The starting design is a 70-residue minibinder that lies against the late competence development protein ComFB from Microcoleaceae. Its first strand runs beside the target's Asn52 to Ile56 strand, paired through backbone hydrogen bonds. Its second helix covers target Leu5 and Tyr54, and a loop reaches target Ile56 and Lys58. None of these binders has been made or tested, and all structures and binding effects are computed.

Target sequence: MLPKLINLTLYLVIKEVDSVLEDCPKQAYQAAFSIQQWRHKLINCVLNQIPNYYTIIKDMKDLPEDPTILYRCPEEQSILKALIYKSMAEVLQQNSESISGDIVQEQSSNNY

Starting binder: SEEEYEEYMRRIRELLERLKREGEDEKVMKKIIKSMADILKEMGLGEDFIVEVWKGKYRLYVEGEVIEVN

Predicted complex (target, then binder):
């Protein structure tokens, strides 16, 4: 049982990105951020705009399955979700050609 | 026991100052935070802390109290 240093903010952002994408009506966002390179870029973009909170846990099972209990107040969740939407739009706008090309390549069976 | 508390707090504030100087390197930051966790464990507070990292500033939250250096 080895204690681990955990970035709780990263844990929360990962869960909320997945939630936002699951509920997102725009297929372009779902296609783009299903690609791990662009998902990682989105997550890092969000993390750089908010405080990061670190703690030590003894066991990974001590992390809550529902991370929303980590919010200090209800407004914090709404603010984070809005930031995720804004960040998705920014990543897409700034990288539109590369993302479009990666989506086309992901749909190909070519092993090159 | 107040003297023990002040000594622990002095050690924690030294680590927060070191975070301020050296915390941009993620490996160094994590090492310093683990050292703070060891001190908190000696105080009996091992799992009840959070370190806030924001724009080169660091705050330690313990038992609902905030410890920081400016």
């Amino acid at each position: 049982m080895l204690p681990k240093l955990i970035n709780l903010t990263l844990y929360l952002v990962i869960k909320e990105v997945d939630s936002v994408l699951e509920d997102c009506p725009k297929q372009a966002y779902q296609a783009a951020f299903s690609i791990q390179q662009w998902r990682h870029k989105l997550i890092n973009c969000v993390l750089n705009q908010i405080p990061n909170y670190y703690t030590i846990i003894k066991d990974m099972k001590d992390l809550p399955e529902d991370p929303t209990i980590l919010y200090r107040c209800p407004e914090e969740q709404s603010i984070l979700k809005a930031l995720i939407y804004k960040s998705m739009a920014e990543v897409l706008q700034q990288n539109s050609e590369s993302i479009s090309g990666d989506i086309v390549q992901e749909q190909s069976s070519n092993n090159y | 026991s107040e003297e023990e508390y002040e000594e622990y707090m002095r050690r924690i504030r030294e680590l927060l100052e070191r975070l301020k100087r050296e915390g941009e390197d993620e490996k160094v930051m994590k090492k310093i935070i683990k050292s703070m966790a060891d001190i908190l464990k000696e105080m009996g507070l091992g799992e009840d802390f959070i370190v806030e990292v924001w724009k080169g500033k660091y705050r330690l939250y313990v038992e609902g109290e905030v410890i920081e250096v400016n």

Every swap is in the binder, and each variant is compared with the running best, initially the starting design.

Binder Glu52 rests against target Pro51 and Tyr53 and hydrogen-bonds to the latter. Is it true that Glu52Lys would leave binding unaffected?

Prediction: No, binding would drop sharply, and no reliable complex emerges. The lost hydrogen bond may matter in this starting context.

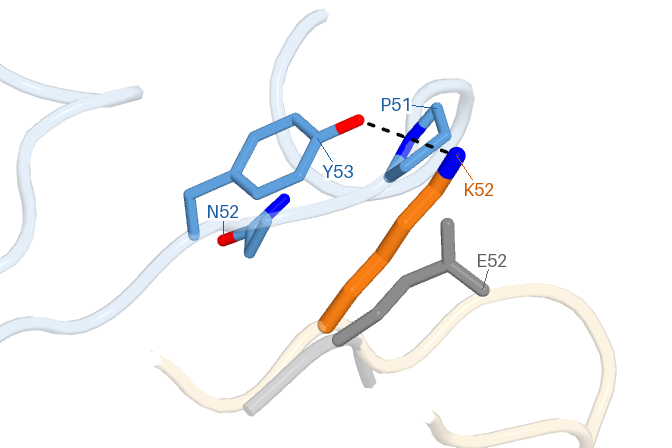
Glu52Lys by target Pro51, Asn52 and Tyr53, with the old side chain gray, the new one orange and target residues blue. Here and below, any dashes link polar atoms that lie close in one sampled model; the text goes by what most predictions agree on, which may be fewer bonds.

Binder Ile33 touches target Leu5 and Tyr54, while Trp54 lies across target Gln49, Ile50 and Pro51. Is Ile33Phe with Trp54Val an improvement?

Prediction: No, it is a long step backward, with no dependable binding position. Valine offers much less surface than tryptophan, but either swap could be responsible.

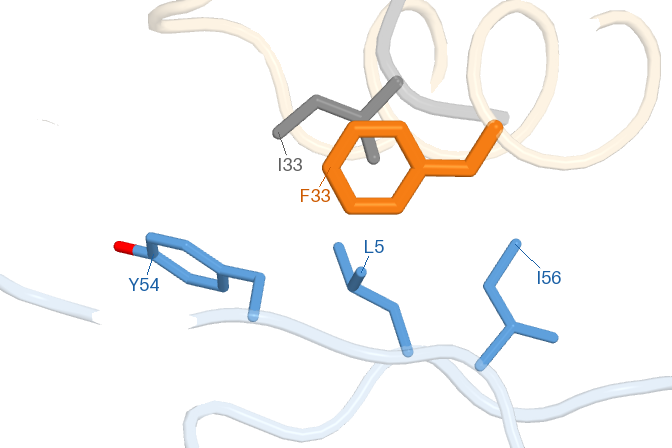
Ile33Phe by target Leu5, Tyr54 and Ile56.

Glu52Ala and Trp54Phe shrink two binder side chains that meet target Pro51. Which tag fits this variant: better, worse or tie?

Prediction: Worse, by a wide margin, and the placement is uncertain. Trimming both may leave too little covering the proline.

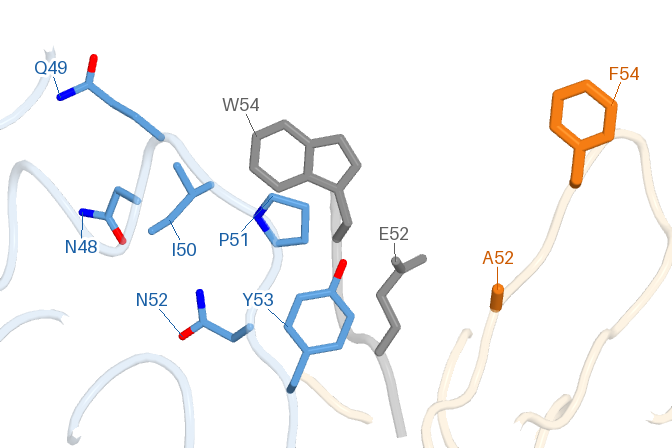
Glu52Ala and Trp54Phe, overlaid on the earlier pose, by target Asn48 to Tyr53.

Binder Ala37 grazes target Ile56, and Glu47 forms a salt bridge with target Lys58. Does Ala37Asp with Glu47Lys make the binder less effective?

Prediction: Yes, less effective. Asp37 presses on target Ile56, while Lys47 makes no lasting contact. A charge against a hydrophobic side chain could be costly, as could two lysines near each other.

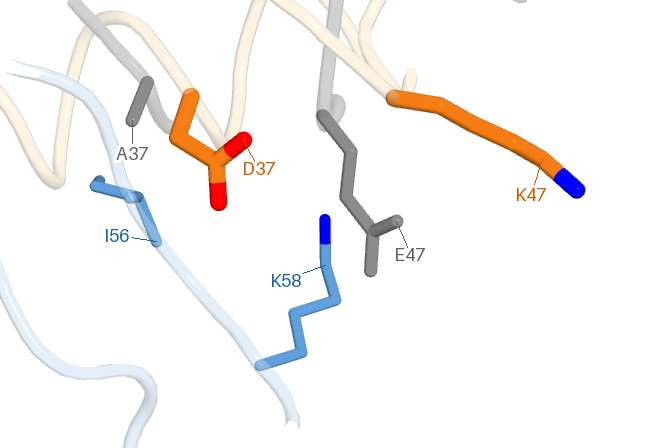
Ala37Asp and Glu47Lys by target Ile56 and Lys58.

Binder Val53 pairs its backbone with target Asn52 and touches target Tyr54, and Trp54 covers target Gln49 to Pro51. Is the effect of Val53Glu with Trp54Ala positive, negative or null?

Prediction: Strongly negative, with no convincing complex. Together the swaps remove much of the strand's nonpolar surface, a plausible cause.

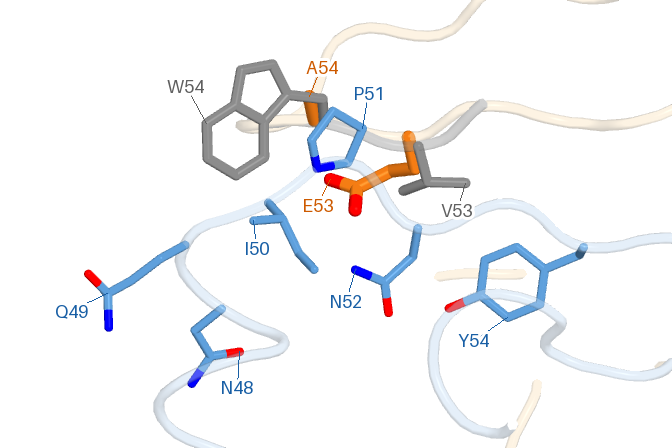
Val53Glu and Trp54Ala by target Asn48 to Asn52 and Tyr54.

Binder Glu52 and Val53 together contact target Pro51 through Tyr54. Would Glu52Trp with Val53Leu leave binding unchanged?

Prediction: No, binding would fall steeply, and the binder finds no clear seat. Tryptophan may crowd the site, and leucine favors strands less than valine, but their effects cannot be separated.

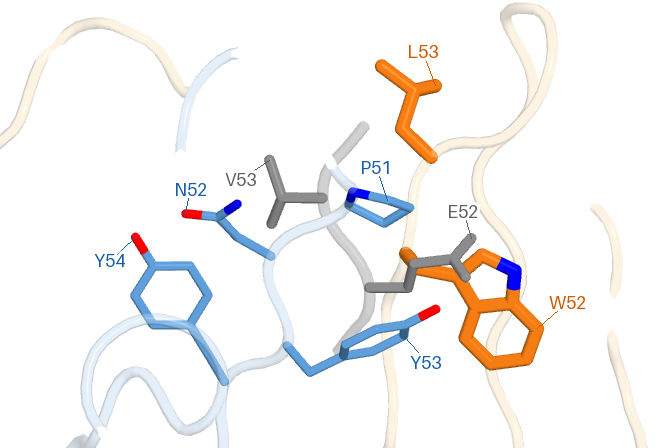
Glu52Trp and Val53Leu, overlaid on the earlier pose, by target Pro51 to Tyr54.

Binder Ile33 reaches from the helix to target Leu5 and Tyr54. Does Ile33Phe alone improve on the running best?

Prediction: Yes, an improvement, and it becomes the running best. Phe33 keeps both contacts and adds target Thr55 and Ile56. Binder Met29, Lys34 and Ile50 also gain contacts with target Leu5, Pro3 and Leu8, respectively. The ring seems to fill this hydrophobic patch more completely, which points to Trp54Val as the trouble in the earlier pair.

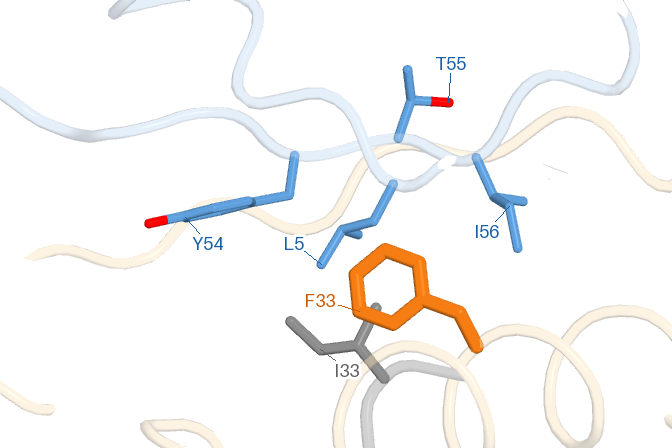
Ile33Phe by target Leu5, Tyr54, Thr55 and Ile56.

Binder Glu47 still makes its salt bridge with target Lys58. Is Glu47Ser better, worse or a tie?

Prediction: A tie, so Glu47 stays. Serine has no steady partner, and binder Lys34 loses touch with target Pro3. The salt bridge appears to add little, perhaps because water competes for both charges. Its loss alone is therefore unlikely to explain the result of Ala37Asp with Glu47Lys.

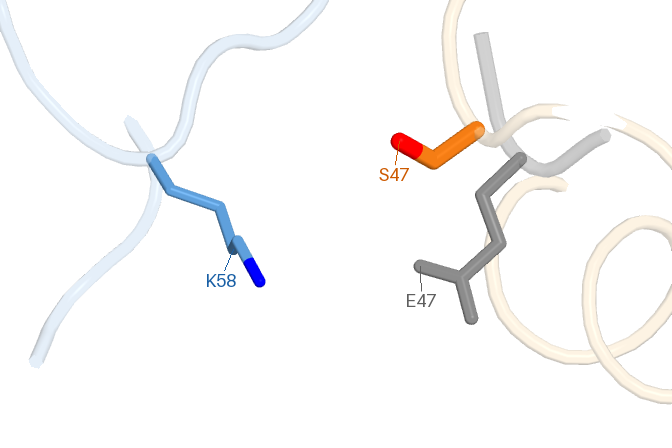
Glu47Ser by target Lys58.

Binder Val53 hydrogen-bonds to the backbone of target Asn52 and leans on target Tyr54. Does Val53Tyr weaken the binder?

Prediction: No, it is about equally effective, and Val53 stays. Tyrosine loses the side-chain contact but keeps the backbone bond, suggesting that strand pairing is this position's main job.

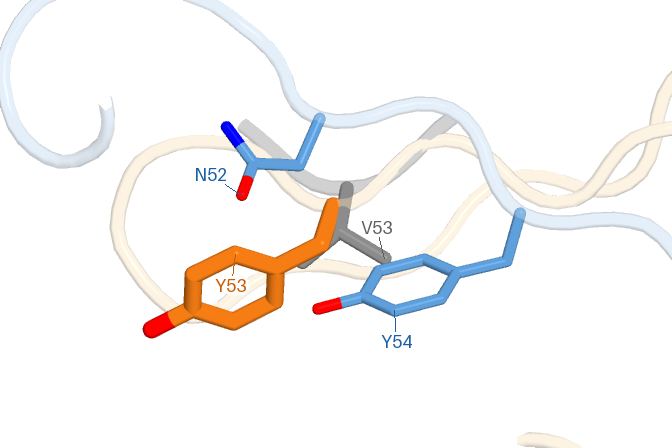
Val53Tyr by target Asn52 and Tyr54.

Binder Lys34 touches target Pro3, and Glu52 still hydrogen-bonds to target Tyr53. What does Lys34Ile with Glu52Lys do to affinity?

Prediction: The effect is positive, and both swaps are carried forward. Ile34 keeps the contact with target Pro3, where a nonpolar side chain may fit better. Lys52 lies against target Pro51 and Tyr53 without the hydrogen bond. Neither swap can be credited alone. Since Glu52Lys fared badly in the starting design, its effect seems to depend on the surrounding residues.

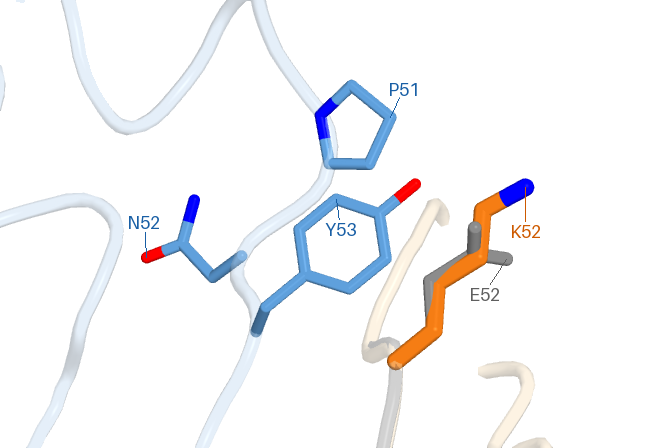
Glu52Lys by target Pro51, Asn52 and Tyr53.

Binder Phe33 spans target Leu5 and Tyr54 to Ile56, and Lys52 sits on target Pro51 and Tyr53. Would restoring the originals, with Phe33Ile and Lys52Glu, leave binding unaffected?

Prediction: No, binding would drop. Glu52 regains its hydrogen bond, but Ile33 reaches only target Leu5 and Tyr54. Binder Met29 and Ile50 lose target Leu5 and Leu8, and Lys30 loses a hydrogen bond to the backbone of target Pro3. This largely reverses the gains seen with Ile33Phe, so the missing ring is a likely contributor.

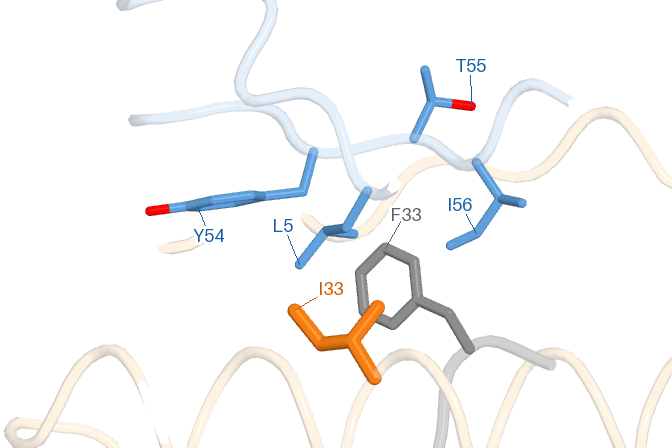
Phe33Ile by target Leu5, Tyr54, Thr55 and Ile56.

Binder Tyr61, on the second strand, has no regular contact with the target. Is Tyr61Ile an improvement?

Prediction: Yes, and this variant takes over as the running best. Ile61 only brushes target Tyr53, too little to explain the gain. Isoleucine favors strands and may steady the binder's own sheet.

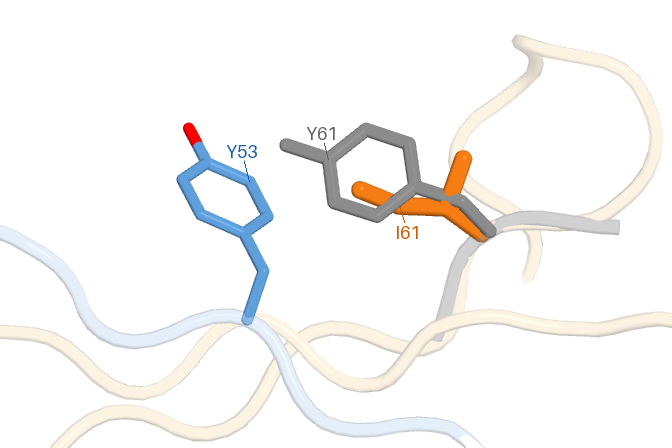
Tyr61Ile by target Tyr53.

Binder Lys31 makes no lasting target contact, whereas Phe49 rests on target Ile56 and hydrogen-bonds through its backbone to target Thr55. Is Lys31Glu with Phe49Thr better, worse or a tie?

Prediction: Much worse, with no trustworthy docking position. Losing the ring is the more obvious suspect, although this pair cannot establish that.

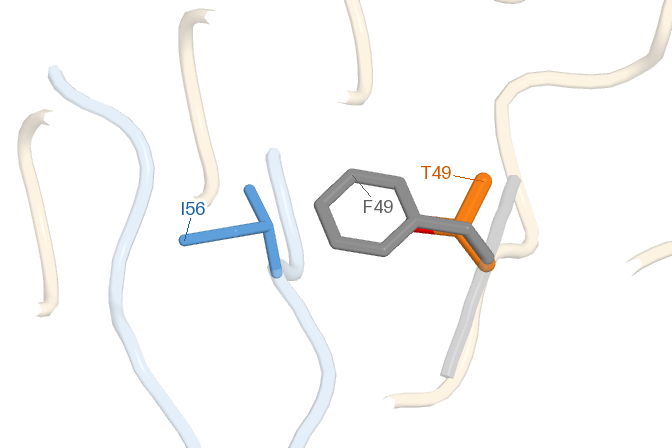
Phe49Thr by target Ile56.

Binder Phe33 covers the patch around target Leu5 and Tyr54, and Ile50 touches target Leu8 and Tyr53. Does Phe33Val with Ile50Met make the binder less effective?

Prediction: Yes, far less effective. Val33 keeps target Leu5 and Ile56 but loses Tyr54 and Thr55, while Met50 retains both partners. New contacts from binder Lys30 to target Leu5 and binder Ile61 to target Tyr53 do not compensate. Valine probably underfills the patch, though the flexible methionine may also carry a cost.

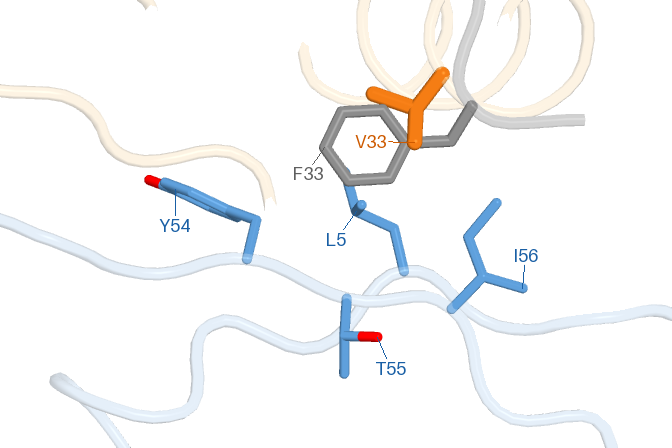
Phe33Val by target Leu5, Tyr54, Thr55 and Ile56.

Binder Phe49 sits in the loop beside target Thr55 and Ile56. Is the effect of Phe49Thr alone positive, negative or null?

Prediction: Strongly negative, again without a reliable complex, so Lys31Glu is not needed to explain the earlier drop. Small, polar threonine probably cannot replace the ring against target Ile56.

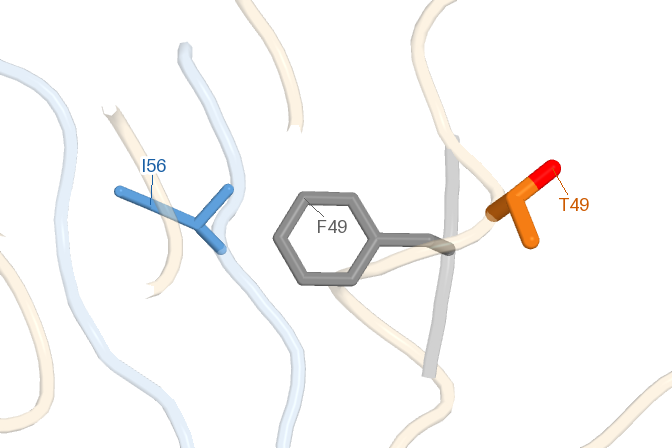
Phe49Thr, overlaid on the earlier pose, by target Ile56.

Binder Trp54 stretches over target Gln49, Ile50 and Pro51. Is it true that Trp54Glu would make no difference?

Prediction: No, binding would drop. Glu54 reaches only target Pro51. Tryptophan's broad face seems to suit this stretch, consistent with the poor results of every paired variant that replaced it.

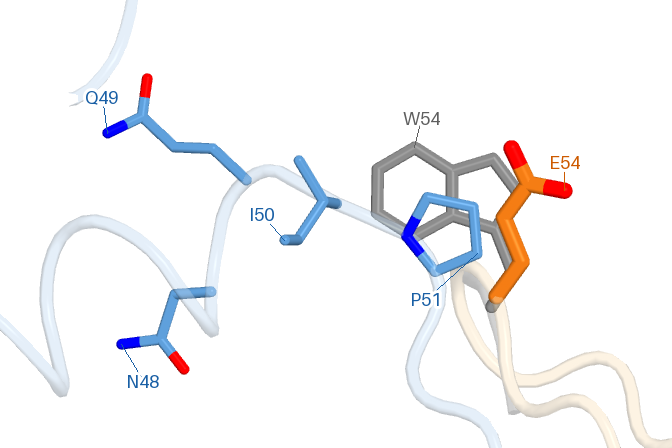
Trp54Glu by target Asn48, Gln49, Ile50 and Pro51.

Phe49Tyr adds a hydroxyl to the binder ring that lies on target Ile56. Is it an improvement over the running best?

Prediction: No, it is a large step backward. The backbone bond to target Thr55 survives, but the packing against Ile56 is gone. The hydroxyl may be too polar or bulky for this spot, displacing the ring.

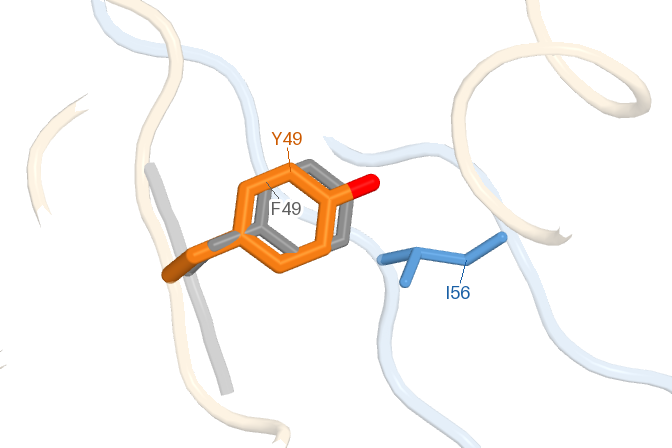
Phe49Tyr by target Ile56.

The overall best carries Ile33Phe, Lys34Ile, Glu52Lys and Tyr61Ile. It is predicted to bind far better than the starting design, with a confidently modelled interface.

Final binder: SEEEYEEYMRRIRELLERLKREGEDEKVMKKIFISMADILKEMGLGEDFIVKVWKGKYRLIVEGEVIEVN

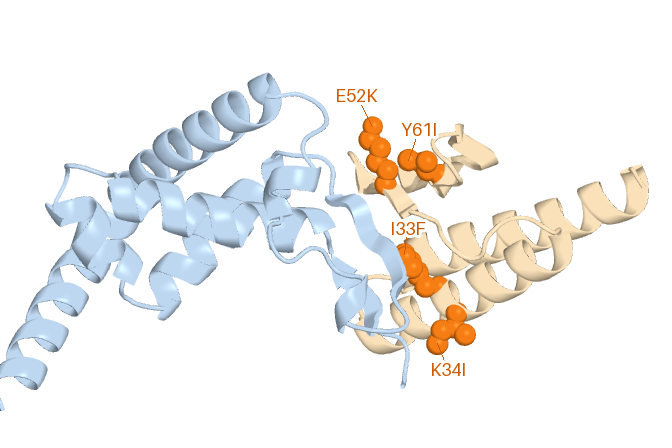
The final complex, with the target pale blue, the binder pale orange and the changed side chains as orange spheres.

For this target, the predictions favor a paired strand surrounded by large hydrophobic side chains. Binder Val51 and Val53 bond to the backbone of target Tyr54 and Asn52. Position 33 does best with phenylalanine across target Leu5 and Tyr54 to Ile56, position 49 with phenylalanine on target Ile56, and position 54 with tryptophan over target Gln49 to Pro51. Isoleucine at 61 helps for reasons the contacts leave unclear, and Ile34 and Lys52 are favored as a pair once Phe33 is present.

There is room for serine at binder position 47 and tyrosine at 53. The predictions argue against shrinking the side chains at 33 and 54, adding polarity at 49, even a single hydroxyl, and combining aspartate at 37 with lysine at 47.